The binder, an antibody Fv, covered a surface of the PTS EIIA type-4 domain-containing protein from Bacillota that was built from two helical segments and the loops and strand residues beside them. The helices presented aliphatic side chains bordered by lysines, while the loops offered backbone groups for hydrogen bonding.

Target sequence: MDKPQILLLTHGGWGMSLVKGVRMILGAVDFVDEVPLLPEMTLPEYLGKVKAQVEKLPEGSLILTDVFGGTTTNVGAKLGKDFNIKVYSGLNAPMLLEACSQITFTGALNPDTVLASGQEAVKDVVAEVMNAMNNR

Starting design: VH: EVQLVQSGAEVKKPGSSVKVSCKASGYTFTDYSISWVRQAPGQGLEWMGEIIPEYDFAYYAQKFQGRVTITADESTSTAYMELSSLRSEDTAVYYCARGAEGETYLAYWGQGTLVTVSS VL: NFMLTQPHSVSESPGKTVTISCTRSSGSIGIRYVQWYQQRPGSAPTTVIYRDPERPSGVPDRFSGSIDSSSNSASLTISGLKTEDEADYYCQSLDALYLNLVFGGGTKLTVL

Predicted complex (target, then binder):
Amino acid sequence: MDKPQILLLTHGGWGMSLVKGVRMILGAVDFVDEVPLLPEMTLPEYLGKVKAQVEKLPEGSLILTDVFGGTTTNVGAKLGKDFNIKVYSGLNAPMLLEACSQITFTGALNPDTVLASGQEAVKDVVAEVMNAMNNR
Amino acid sequence: EVQLVQSGAEVKKPGSSVKVSCKASGYTFTDYSISWVRQAPGQGLEWMGEIIPEYDFAYYAQKFQGRVTITADESTSTAYMELSSLRSEDTAVYYCARGAEGETYLAYWGQGTLVTVSS
Amino acid sequence: NFMLTQPHSVSESPGKTVTISCTRSSGSIGIRYVQWYQQRPGSAPTTVIYRDPERPSGVPDRFSGSIDSSSNSASLTISGLKTEDEADYYCQSLDALYLNLVFGGGTKLTVL
């Protein structure tokens, strides 16, 4: 009934642009929300907004944040711990695509493979192409 | 009347810790954050960190991460700042300060606590 | 992280006008509000300017704050200088990534 949700915490709210890109690939994605940290927000205001979303998250949901050590991640870490929700920083398009694909096609999240997908997708692309050509 | 009253001066040896208290009155303690700012003799102001009591959420300047712990006790309306592994350059006046409603500036300041680190 | 750079000292005669600058090292000065604090010797700081031009209640209107995007700086201007204005002045802004409060190095104002 309550499928896993994805909550994005970003400086400035750029996460919804990634969601738009994911929708081009997967179609309807209605299980991703974002709480942006906007320029004039105070930290108590941001904490309150994030808490209101985190406390509604079903079991097995995931929080994705932008910068490790930044405010969004520190807030996410506190509230994720309080509500037992996994939190990964370094949000990128491959990470979001994998998480959304898992929910769409299986109804669940495997956090480890979501993290691995995001990490594996970050490459020196020209070097990868040149190495593949040389080792054929 | 908003008041922040800090604990008295301390003399500490290098390698030890100090815990400074800041008792708040004249407002609802959990409605506002408390920042800690220090000032070495003849030097400028340096922000150390902040606690938001409503959420039991503290965060720190990178310079102090790992050495500073800021806590709050709602029942006594008191914030605490503990600095560990003290060095002579930690000699300073330590201030607690409360933000203004909905603002990022520090509107109310405690009287300051001198911490002297010497052998 | 960014720094806020202030002149070490400024001086001016009673009745005159002084301007204290606060230059941001990286990122736009206009992205976050700038606050100004006054600190007299032996005392805690008090706020004289917030949100760039605003004055807290009780601060005389001869204190004013402004932003100059072209030089990436904020300024505190004190007109009609009085001997009681002799103090250290600090600008302060917010680091948006870490939410650290960043203070300028401070400016000693001497009123001759």
């Amino acid at each position: 009934m309550d499928k896993p949700q994805i909550l994005l915490l970003t400086h400035g709210g750029w996460g919804m642009s990634l969601v738009k890109g994911v929708r081009m690939i997967l179609g309807a994605v209605d299980f991703v929300d974002e709480v942006p940290l906007l320029p004039e927000m105070t930290l108590p205001e941001y904490l309150g907004k994030v808490k209101a979303q985190v406390e509604k998250l079903p079991e097995g949901s995931l929080i994705l944040t932008d910068v490790f050590g930044g405010t969004t991640t520190n807030v996410g870490a506190k509230l994720g711990k309080d509500f037992n929700i996994k939190v990964y920083s370094g949000l990128n398009a491959p990470m979001l695509l994998e998480a959304c694909s898992q929910i769409t096609f299986t109804g669940a999240l495997n956090p480890d493979t979501v993290l691995a997908s995001g990490q594996e997708a970050v490459k020196d692309v020209v070097a990868e192409v040149m190495n593949a050509m040389n080792n054929r | 009347e908003v008041q922040l009253v800090q604990s008295g001066a301390e003399v500490k040896k290098p390698g030890s810790s100090v815990k400074v208290s800041c008792k708040a009155s004249g407002y609802t303690f959990t409605d506002y954050s408390i920042s800690w700012v220090r000032q070495a003799p003849g030097q400028g102001l340096e922000w150390m960190g902040e606690i938001i009591p409503e959420y039991d959420f503290a965060y720190y300047a990178q310079k102090f991460q790992g050495r500073v712990t800021i806590t709050a006790d709602e029942s006594t309306s008191t914030a605490y700042m503990e600095l560990s592994s003290l060095r002579s350059e930690d000699t300073a006046v330590y201030y607690c300060a409360r933000g203004a409603e909905g603002e990022t500036y520090l509107a109310y300041w405690g009287q300051g606590t001198l911490v002297t680190v010497s052998s | 992280n960014f720094m806020l750079t202030q002149p070490h000292s400024v001086s001016e005669s009673p009745g005159k006008t002084v301007t204290i600058s606060c230059t941001r090292s990286s990122g736009s000065i206009g992205i976050r509000y700038v606050q100004w604090y006054q600190q007299r010797p032996g005392s805690a700081p008090t706020t004289v300017i917030y949100r760039d031009p605003e004055r807290p209640s009780g601060v005389p209107d001869r204190f004013s704050g402004s932003i100059d995007s072209s030089s990436n700086s904020a300024s505190l201007t004190i007109s009609g200088l009085k001997t009681e204005d002799e103090a250290d002045y600090y600008c302060q802004s917010l680091d948006a990534l870490y939410l650290n409060l960043v203070f300028g190095g401070g400016t000693k104002l001497t009123v001759l």

All structures and binding changes described here were predicted by a computational model, and none was measured. Numbering is sequential along each chain; binder residues carry the prefix VH or VL, and unprefixed residues belong to the target.

In the starting design, CDR-H2 lay across the helical patch around Leu43 and Leu47, CDR-L3 ran past His11 and the stretch from Val67 to Thr71, and CDR-L1 reached Pro39. Each variant was made from, and compared with, the best design up to that point, termed the incumbent.

## Variant 1: VH 57

Histidine was introduced in place of VH Phe57, whose ring lay among Leu43, Leu47, Asn74, Val75 and Lys78. The variant was inferior by the score and was not retained. Its binding mode could not be modelled reliably, but a smaller, polar imidazole probably suited this largely hydrophobic patch less well.

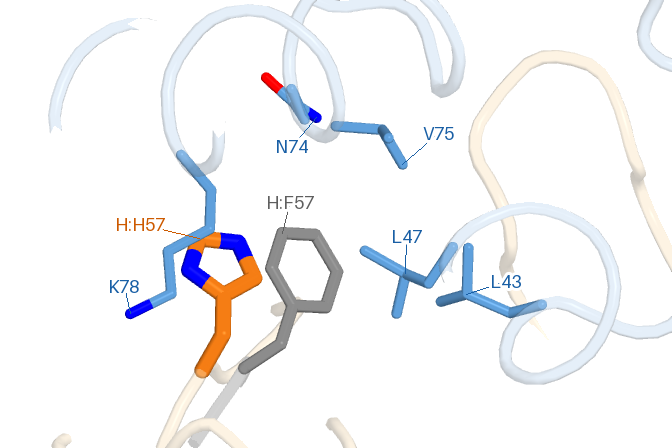
Histidine (orange) in place of VH Phe57 (gray), overlaid on the incumbent's pose, with target residues Leu43, Leu47, Asn74, Val75 and Lys78 in blue. These views use one predicted model apiece and draw its polar contacts as dashes; the discussion ignores those that don't recur across predictions.

## Variant 2: VH 52 and VL 99

This variant carried methionine in place of VH Ile52, which touched Leu43 and Pro44, and valine in place of VL Leu99, which touched Leu43 and Thr71. The pair was predicted to destabilize the complex and was discarded. No dependable structure emerged. Both mutations may have disturbed the fit around Leu43, although their effects could not be separated.

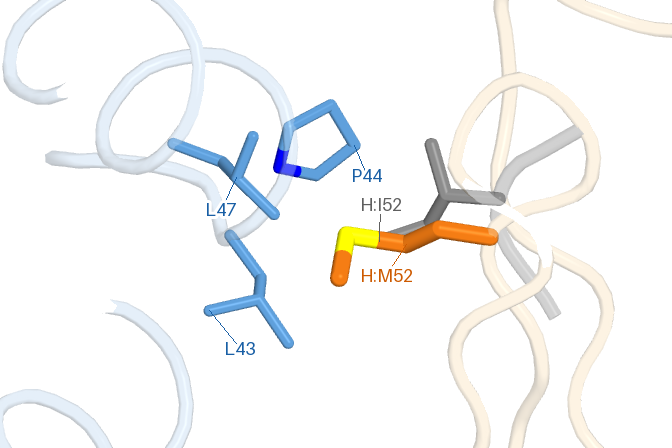
Methionine in place of VH Ile52, beside Leu43, Pro44 and Leu47.

## Variant 3: VH 55

Glutamate was tested in place of VH Tyr55, a CDR-H2 residue resting against Leu47, Gly48 and Lys51. The score was essentially unchanged, and the incumbent stood. The glutamate kept contact with Leu47, formed a salt bridge with Lys51 and hydrogen-bonded to Lys78 through its backbone, while VH Phe57 lost contact with Val75. The charge pair may have roughly compensated for the lost packing.

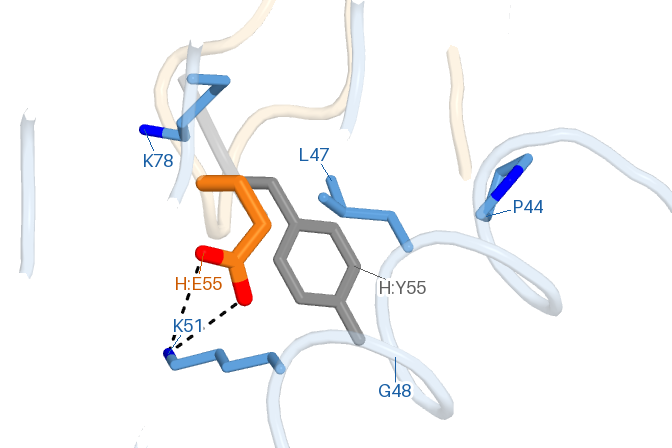
Glutamate in place of VH Tyr55, with Leu47, Gly48, Lys51 and Lys78.

## Variant 4: VH 55 and VL 96

Isoleucine in place of VH Tyr55 was combined with asparagine in place of VL Ala96. The tyrosine had covered Leu47, Gly48 and Lys51, and the alanine's backbone had bonded to His11. By the score, the combination was inferior, and it was dropped. The predicted arrangement was too uncertain to trace the loss to either mutation.

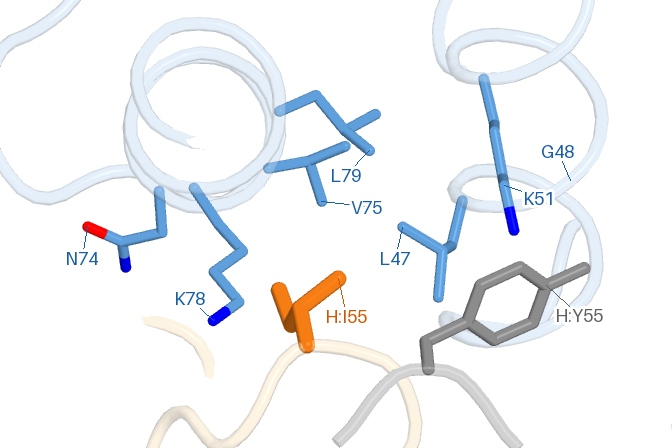
Isoleucine in place of VH Tyr55, near Leu47, Gly48, Lys51 and Lys78.

## Variant 5: VH 55 and VL 99

Here leucine stood in place of VH Tyr55, the neighbour of Leu47, Gly48 and Lys51, and tryptophan in place of VL Leu99, the neighbour of Leu43 and Thr71. A less stable complex was predicted, so neither was kept. The indole may have been too bulky for its site, but with two mutations and no trustworthy geometry this remained conjecture.

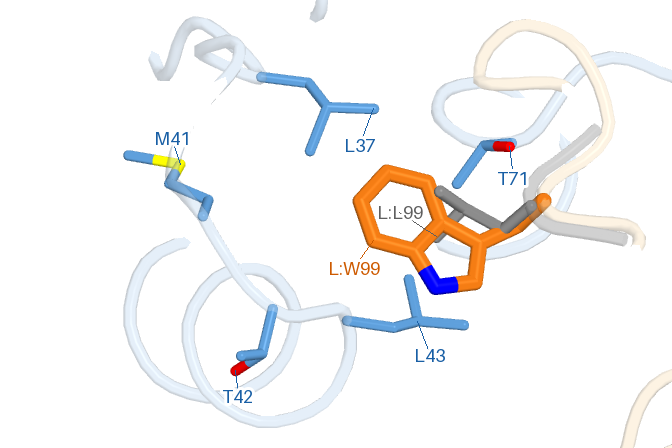
Tryptophan in place of VL Leu99, among Leu37, Met41, Leu43 and Thr71.

## Variant 6: VH 52

Glutamate was placed in CDR-H2 in place of VH Ile52, which sat against Leu43 and Pro44. The variant proved inferior by the score and was set aside. Although the model could not position it with confidence, a carboxylate facing two nonpolar side chains would probably shed water without gaining a polar partner.

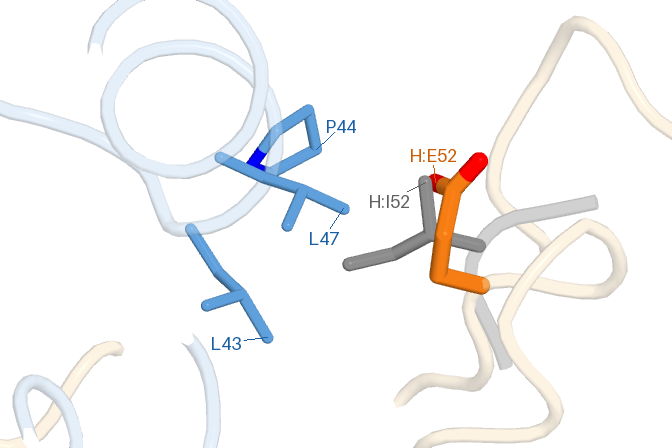
Glutamate in place of VH Ile52, with Leu43, Pro44 and Leu47.

## Variant 7: VL 32

In CDR-L1, serine was tried in place of VL Arg32, which lay against Pro39 and hydrogen-bonded to its backbone. The mutation was predicted to destabilize the complex, leaving the starting design as the incumbent. The new contacts could not be established, but serine may have been too short to preserve either interaction.

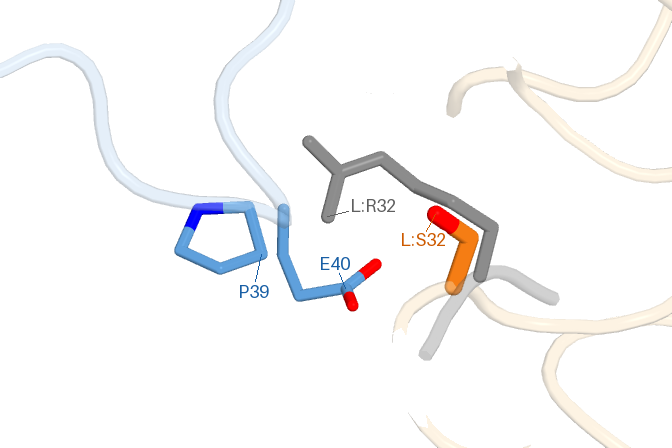
Serine in place of VL Arg32, next to Pro39 and Glu40.

## Variant 8: VL 96

Tyrosine was introduced in place of VL Ala96, a CDR-L3 residue whose only contact was a backbone hydrogen bond to His11. The variant was superior by the score and became the incumbent. The tyrosine kept that bond, laid its ring against His11, Leu37, Leu38 and Pro39, and hydrogen-bonded to the backbones of Gly12 and Leu37. Nearby, VL Leu99 also reached Leu37. The ring probably helped by covering surface that a methyl group had left open.

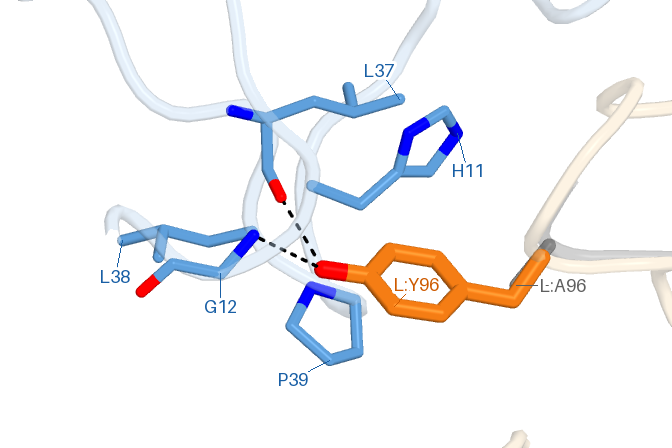
Tyrosine in place of VL Ala96, with His11, Gly12, Leu37, Leu38 and Pro39.

## Variant 9: VL 99

This variant had histidine in place of VL Leu99, which now touched Leu37, Leu43 and Thr71. The mutation was predicted to stabilize the complex and was carried forward. Histidine gave up Leu37, kept the other contacts and bonded to Thr71 through its backbone. Among several shifts elsewhere, VH Tyr59 gained contact with Thr71 and a hydrogen bond to Asn74, while VL Tyr98 lost a backbone bond to Thr71. A compact polar ring may have suited this boundary between nonpolar and polar surface.

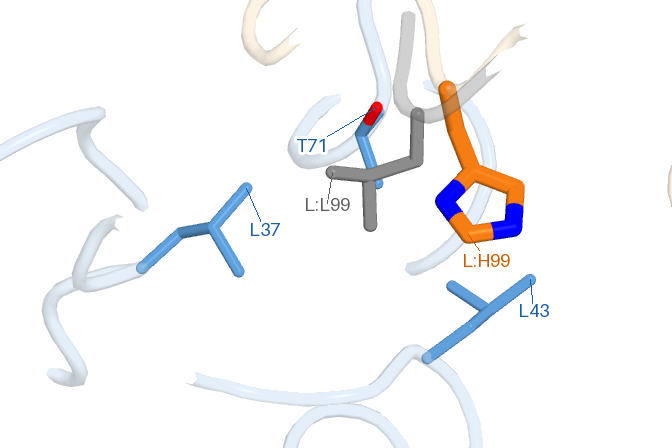
Histidine in place of VL Leu99, beside Leu37, Leu43 and Thr71.

## Variant 10: VL 32

Asparagine was examined in place of VL Arg32, which still contacted Pro39 and bonded to its backbone. Superior by the score, this variant replaced the incumbent. Asparagine preserved both interactions and added packing and a hydrogen bond with Glu40, which VH Thr104 and VL Tyr33 now engaged as well. VL Tyr96, however, lost its bonds to Gly12 and Leu37. The amide could apparently reach where serine could not, while being compact enough to let neighbouring residues approach Glu40.

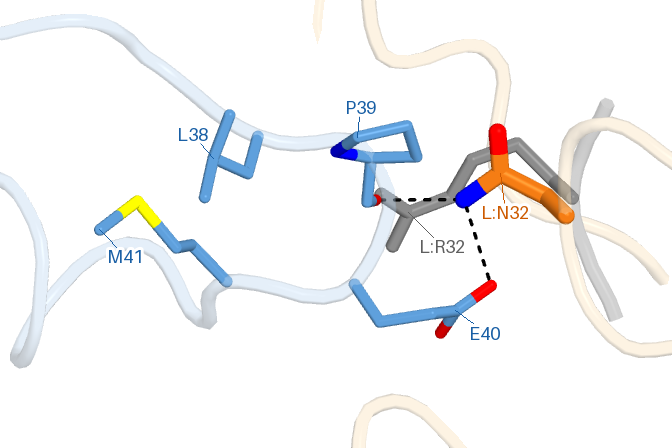
Asparagine in place of VL Arg32, along Leu38, Pro39, Glu40 and Met41.

## Variant 11: VH 55 and VL 96

Glutamate in place of VH Tyr55 was paired with phenylalanine in place of VL Tyr96. The VH tyrosine had contacted Leu47, Lys51 and Lys78; the VL tyrosine had covered His11 and Leu37 to Pro39, with backbone bonds to His11 and Thr71. Together the mutations were predicted to stabilize the complex, and both were adopted.

The glutamate formed a salt bridge with Lys51, and the phenylalanine kept the ring contacts and the bond to His11, though not that to Thr71. VH Ile52 also gained contact with Leu47, and VH Tyr59 a hydrogen bond to Thr71. Glutamate alone had been neutral, but in a different background, so the gain could have come from either mutation or both.

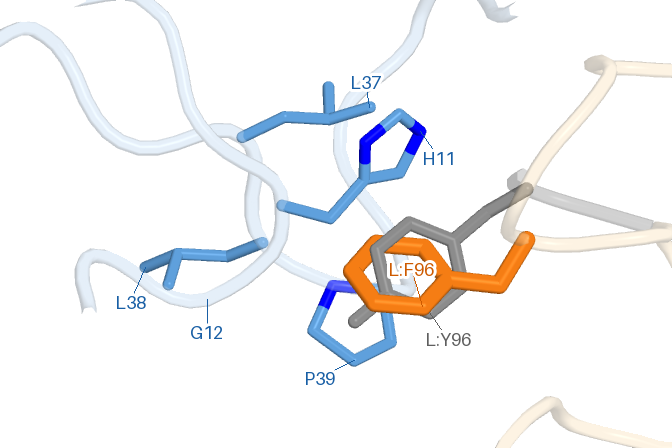
Phenylalanine in place of VL Tyr96, with His11, Leu37, Leu38 and Pro39.

## Variant 12: VH 52

Leucine was tested in place of VH Ile52, then in contact with Leu43, Pro44 and Leu47. The score scarcely distinguished the two, and isoleucine stayed. Leucine touched the same residues, suggesting that the site tolerated either branching pattern in an aliphatic side chain of this size.

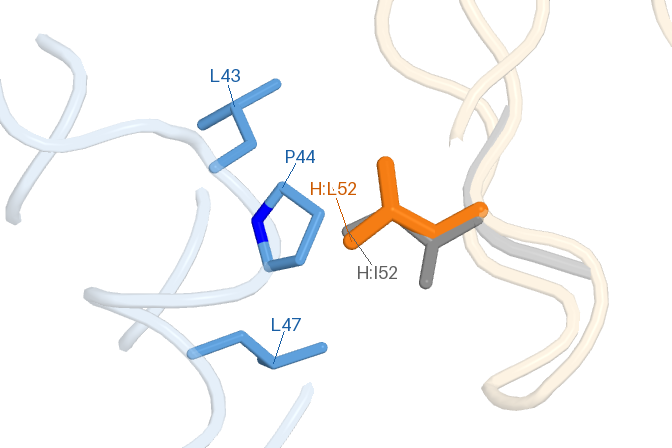
Leucine in place of VH Ile52, against Leu43, Pro44 and Leu47.

## Variant 13: VL 33

This variant carried serine in place of VL Tyr33, which leaned on Glu40 and bonded to it through its own backbone. Predicted stability was about the same, and the incumbent was kept. Serine retained the backbone bond and added one from its hydroxyl, but VH Thr104 and VL Asn32 lost their bonds to Glu40. The gains and losses may have cancelled.

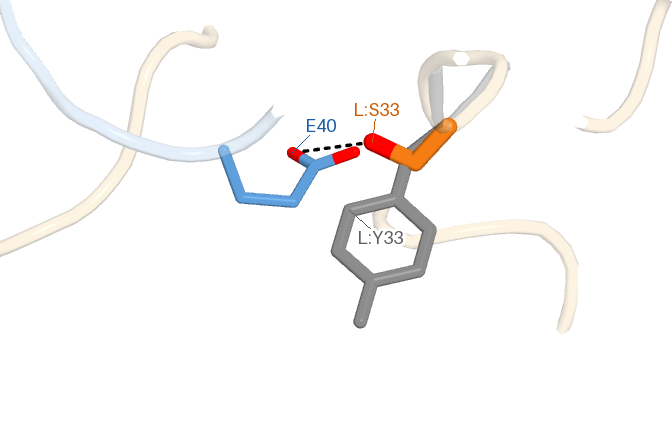
Serine in place of VL Tyr33, beside Glu40.

## Variant 14: VH 55 and VL 97

Tryptophan in place of VH Glu55, the salt-bridge partner of Lys51, accompanied tyrosine in place of VL Leu97, which touched His11 and Val67 and made backbone bonds to His11 and Thr71. The result was inferior by the score and was rejected. Tyrosine reproduced the leucine's contacts, whereas tryptophan lay against Leu47 and Lys51 without a salt bridge. Hydrogen bonds from VH Tyr59 to Thr71 and VH Thr104 to Glu40 also disappeared. These polar losses offered a plausible cause, although neither mutation was isolated.

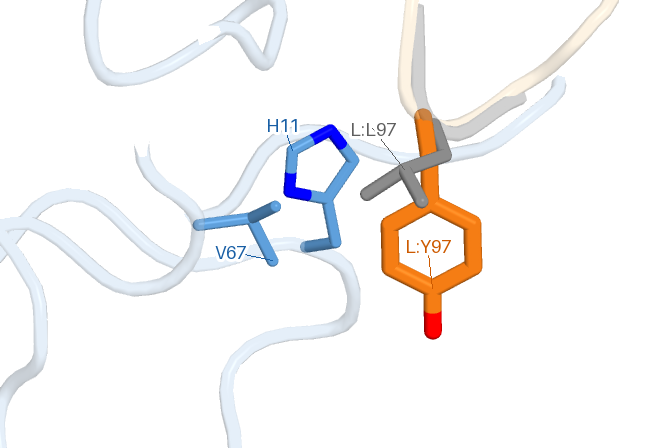
Tyrosine in place of VL Leu97, with His11 and Val67.

## Variant 15: VH 57

Histidine in place of VH Phe57 was examined in the current incumbent, where the phenyl ring met Leu43, Leu47, Val75 and Lys78. It was predicted to destabilize the complex severely and was not kept. Again no reliable binding mode was obtained. A loss in both backgrounds suggested that this patch depended on a nonpolar partner.

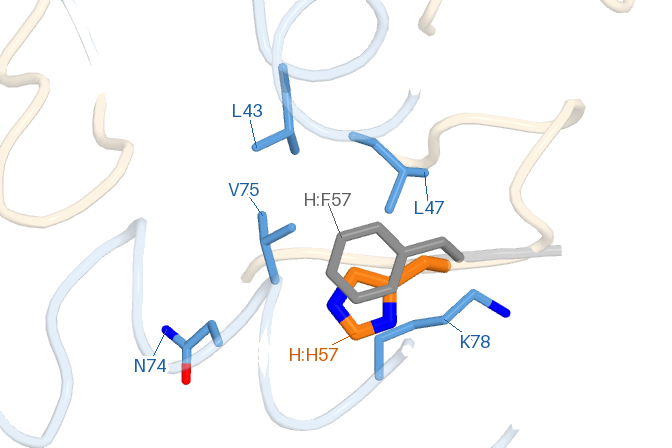
Histidine in place of VH Phe57, overlaid on the incumbent's pose among Leu43, Leu47, Asn74, Val75 and Lys78.

## Variant 16: VL 96 and VL 97

Tyrosine in place of VL Phe96, which covered His11 and Leu37 to Pro39, was combined with histidine in place of VL Leu97, which touched His11 and Val67. The variant was inferior by the score, so the incumbent remained. Tyrosine kept the ring contacts, but its backbone bonded to Thr71 instead of His11, and histidine no longer reached Val67. Lost nonpolar contact may have contributed, though the two mutations could not be judged separately.

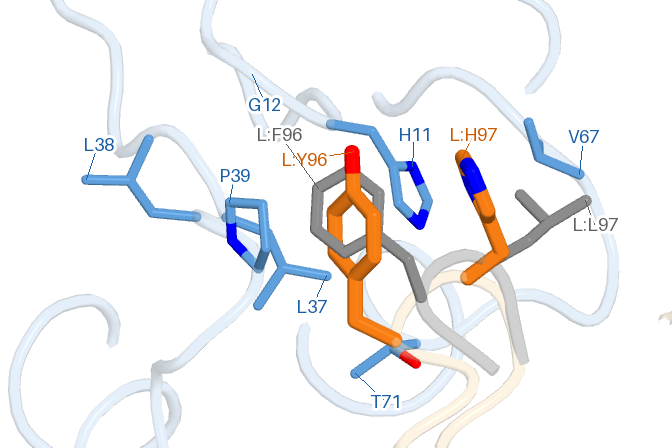
Tyrosine in place of VL Phe96 and histidine in place of VL Leu97, with His11, Leu37, Pro39, Val67 and Thr71.

## Variant 17: VL 33

Phenylalanine was introduced in place of VL Tyr33, whose ring and backbone both engaged Glu40. The variant was level with the incumbent by the score and was not adopted. Both contacts persisted, implying that the tyrosine hydroxyl contributed little.

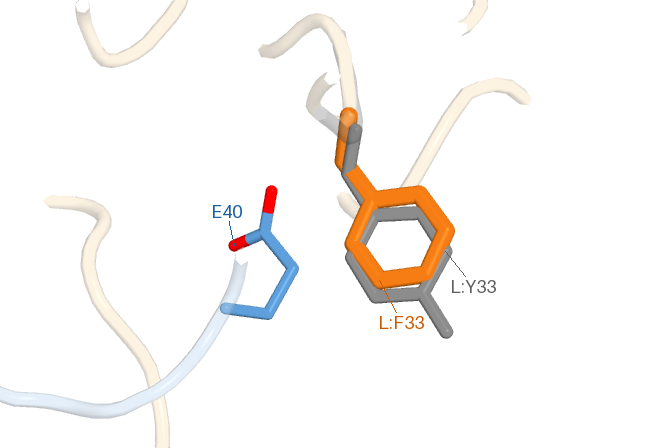
Phenylalanine in place of VL Tyr33, next to Glu40.

## The resulting design

Variant 11 was the best overall and was far superior to the starting design by the score. It carried glutamate in place of VH Tyr55, asparagine in place of VL Arg32, phenylalanine in place of VL Ala96 and histidine in place of VL Leu99, and its interface was predicted with confidence.

Final design: VH: EVQLVQSGAEVKKPGSSVKVSCKASGYTFTDYSISWVRQAPGQGLEWMGEIIPEEDFAYYAQKFQGRVTITADESTSTAYMELSSLRSEDTAVYYCARGAEGETYLAYWGQGTLVTVSS VL: NFMLTQPHSVSESPGKTVTISCTRSSGSIGINYVQWYQQRPGSAPTTVIYRDPERPSGVPDRFSGSIDSSSNSASLTISGLKTEDEADYYCQSLDFLYHNLVFGGGTKLTVL

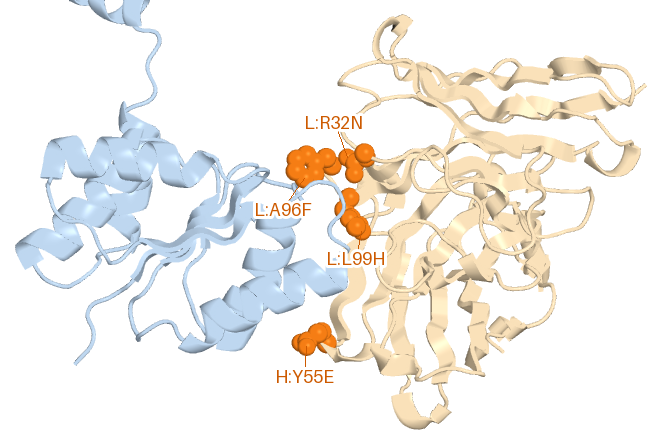
The whole final complex, with the target in pale blue, the binder in pale orange and the side chains that differ from the start as orange spheres.

On the helical patch around Leu43 and Leu47, the predictions favored a hydrophobic core of phenylalanine at VH 57 and isoleucine or leucine at VH 52. At its edges, VH Tyr59 bonded to Thr71 and Asn74, and glutamate at VH 55 paired with Lys51, although on its own it only matched tyrosine.

In CDR-L3, they favored an aromatic ring at VL 96 to cover His11 and Leu37 to Pro39, and histidine at VL 99 beside Leu43 and Thr71, with VL Leu97 retained against Val67. In CDR-L1, the preferred residue at VL 32 was asparagine, a compact amide that bonded to both the Pro39 backbone and Glu40, whereas VL 33 accepted tyrosine, phenylalanine or serine.

The predictions argued most clearly against histidine at VH 57, glutamate at VH 52 and serine at VL 32. The other unfavorable mutations, including bulky hydrophobic replacements at VH 55, rings at VL 97, and valine or tryptophan at VL 99, occurred only in pairs and were weaker warnings. Overall, the favored binder kept the centre of the helical patch nonpolar, filled the space beside His11 with a ring, and met the loop around Glu40 with hydrogen bonds.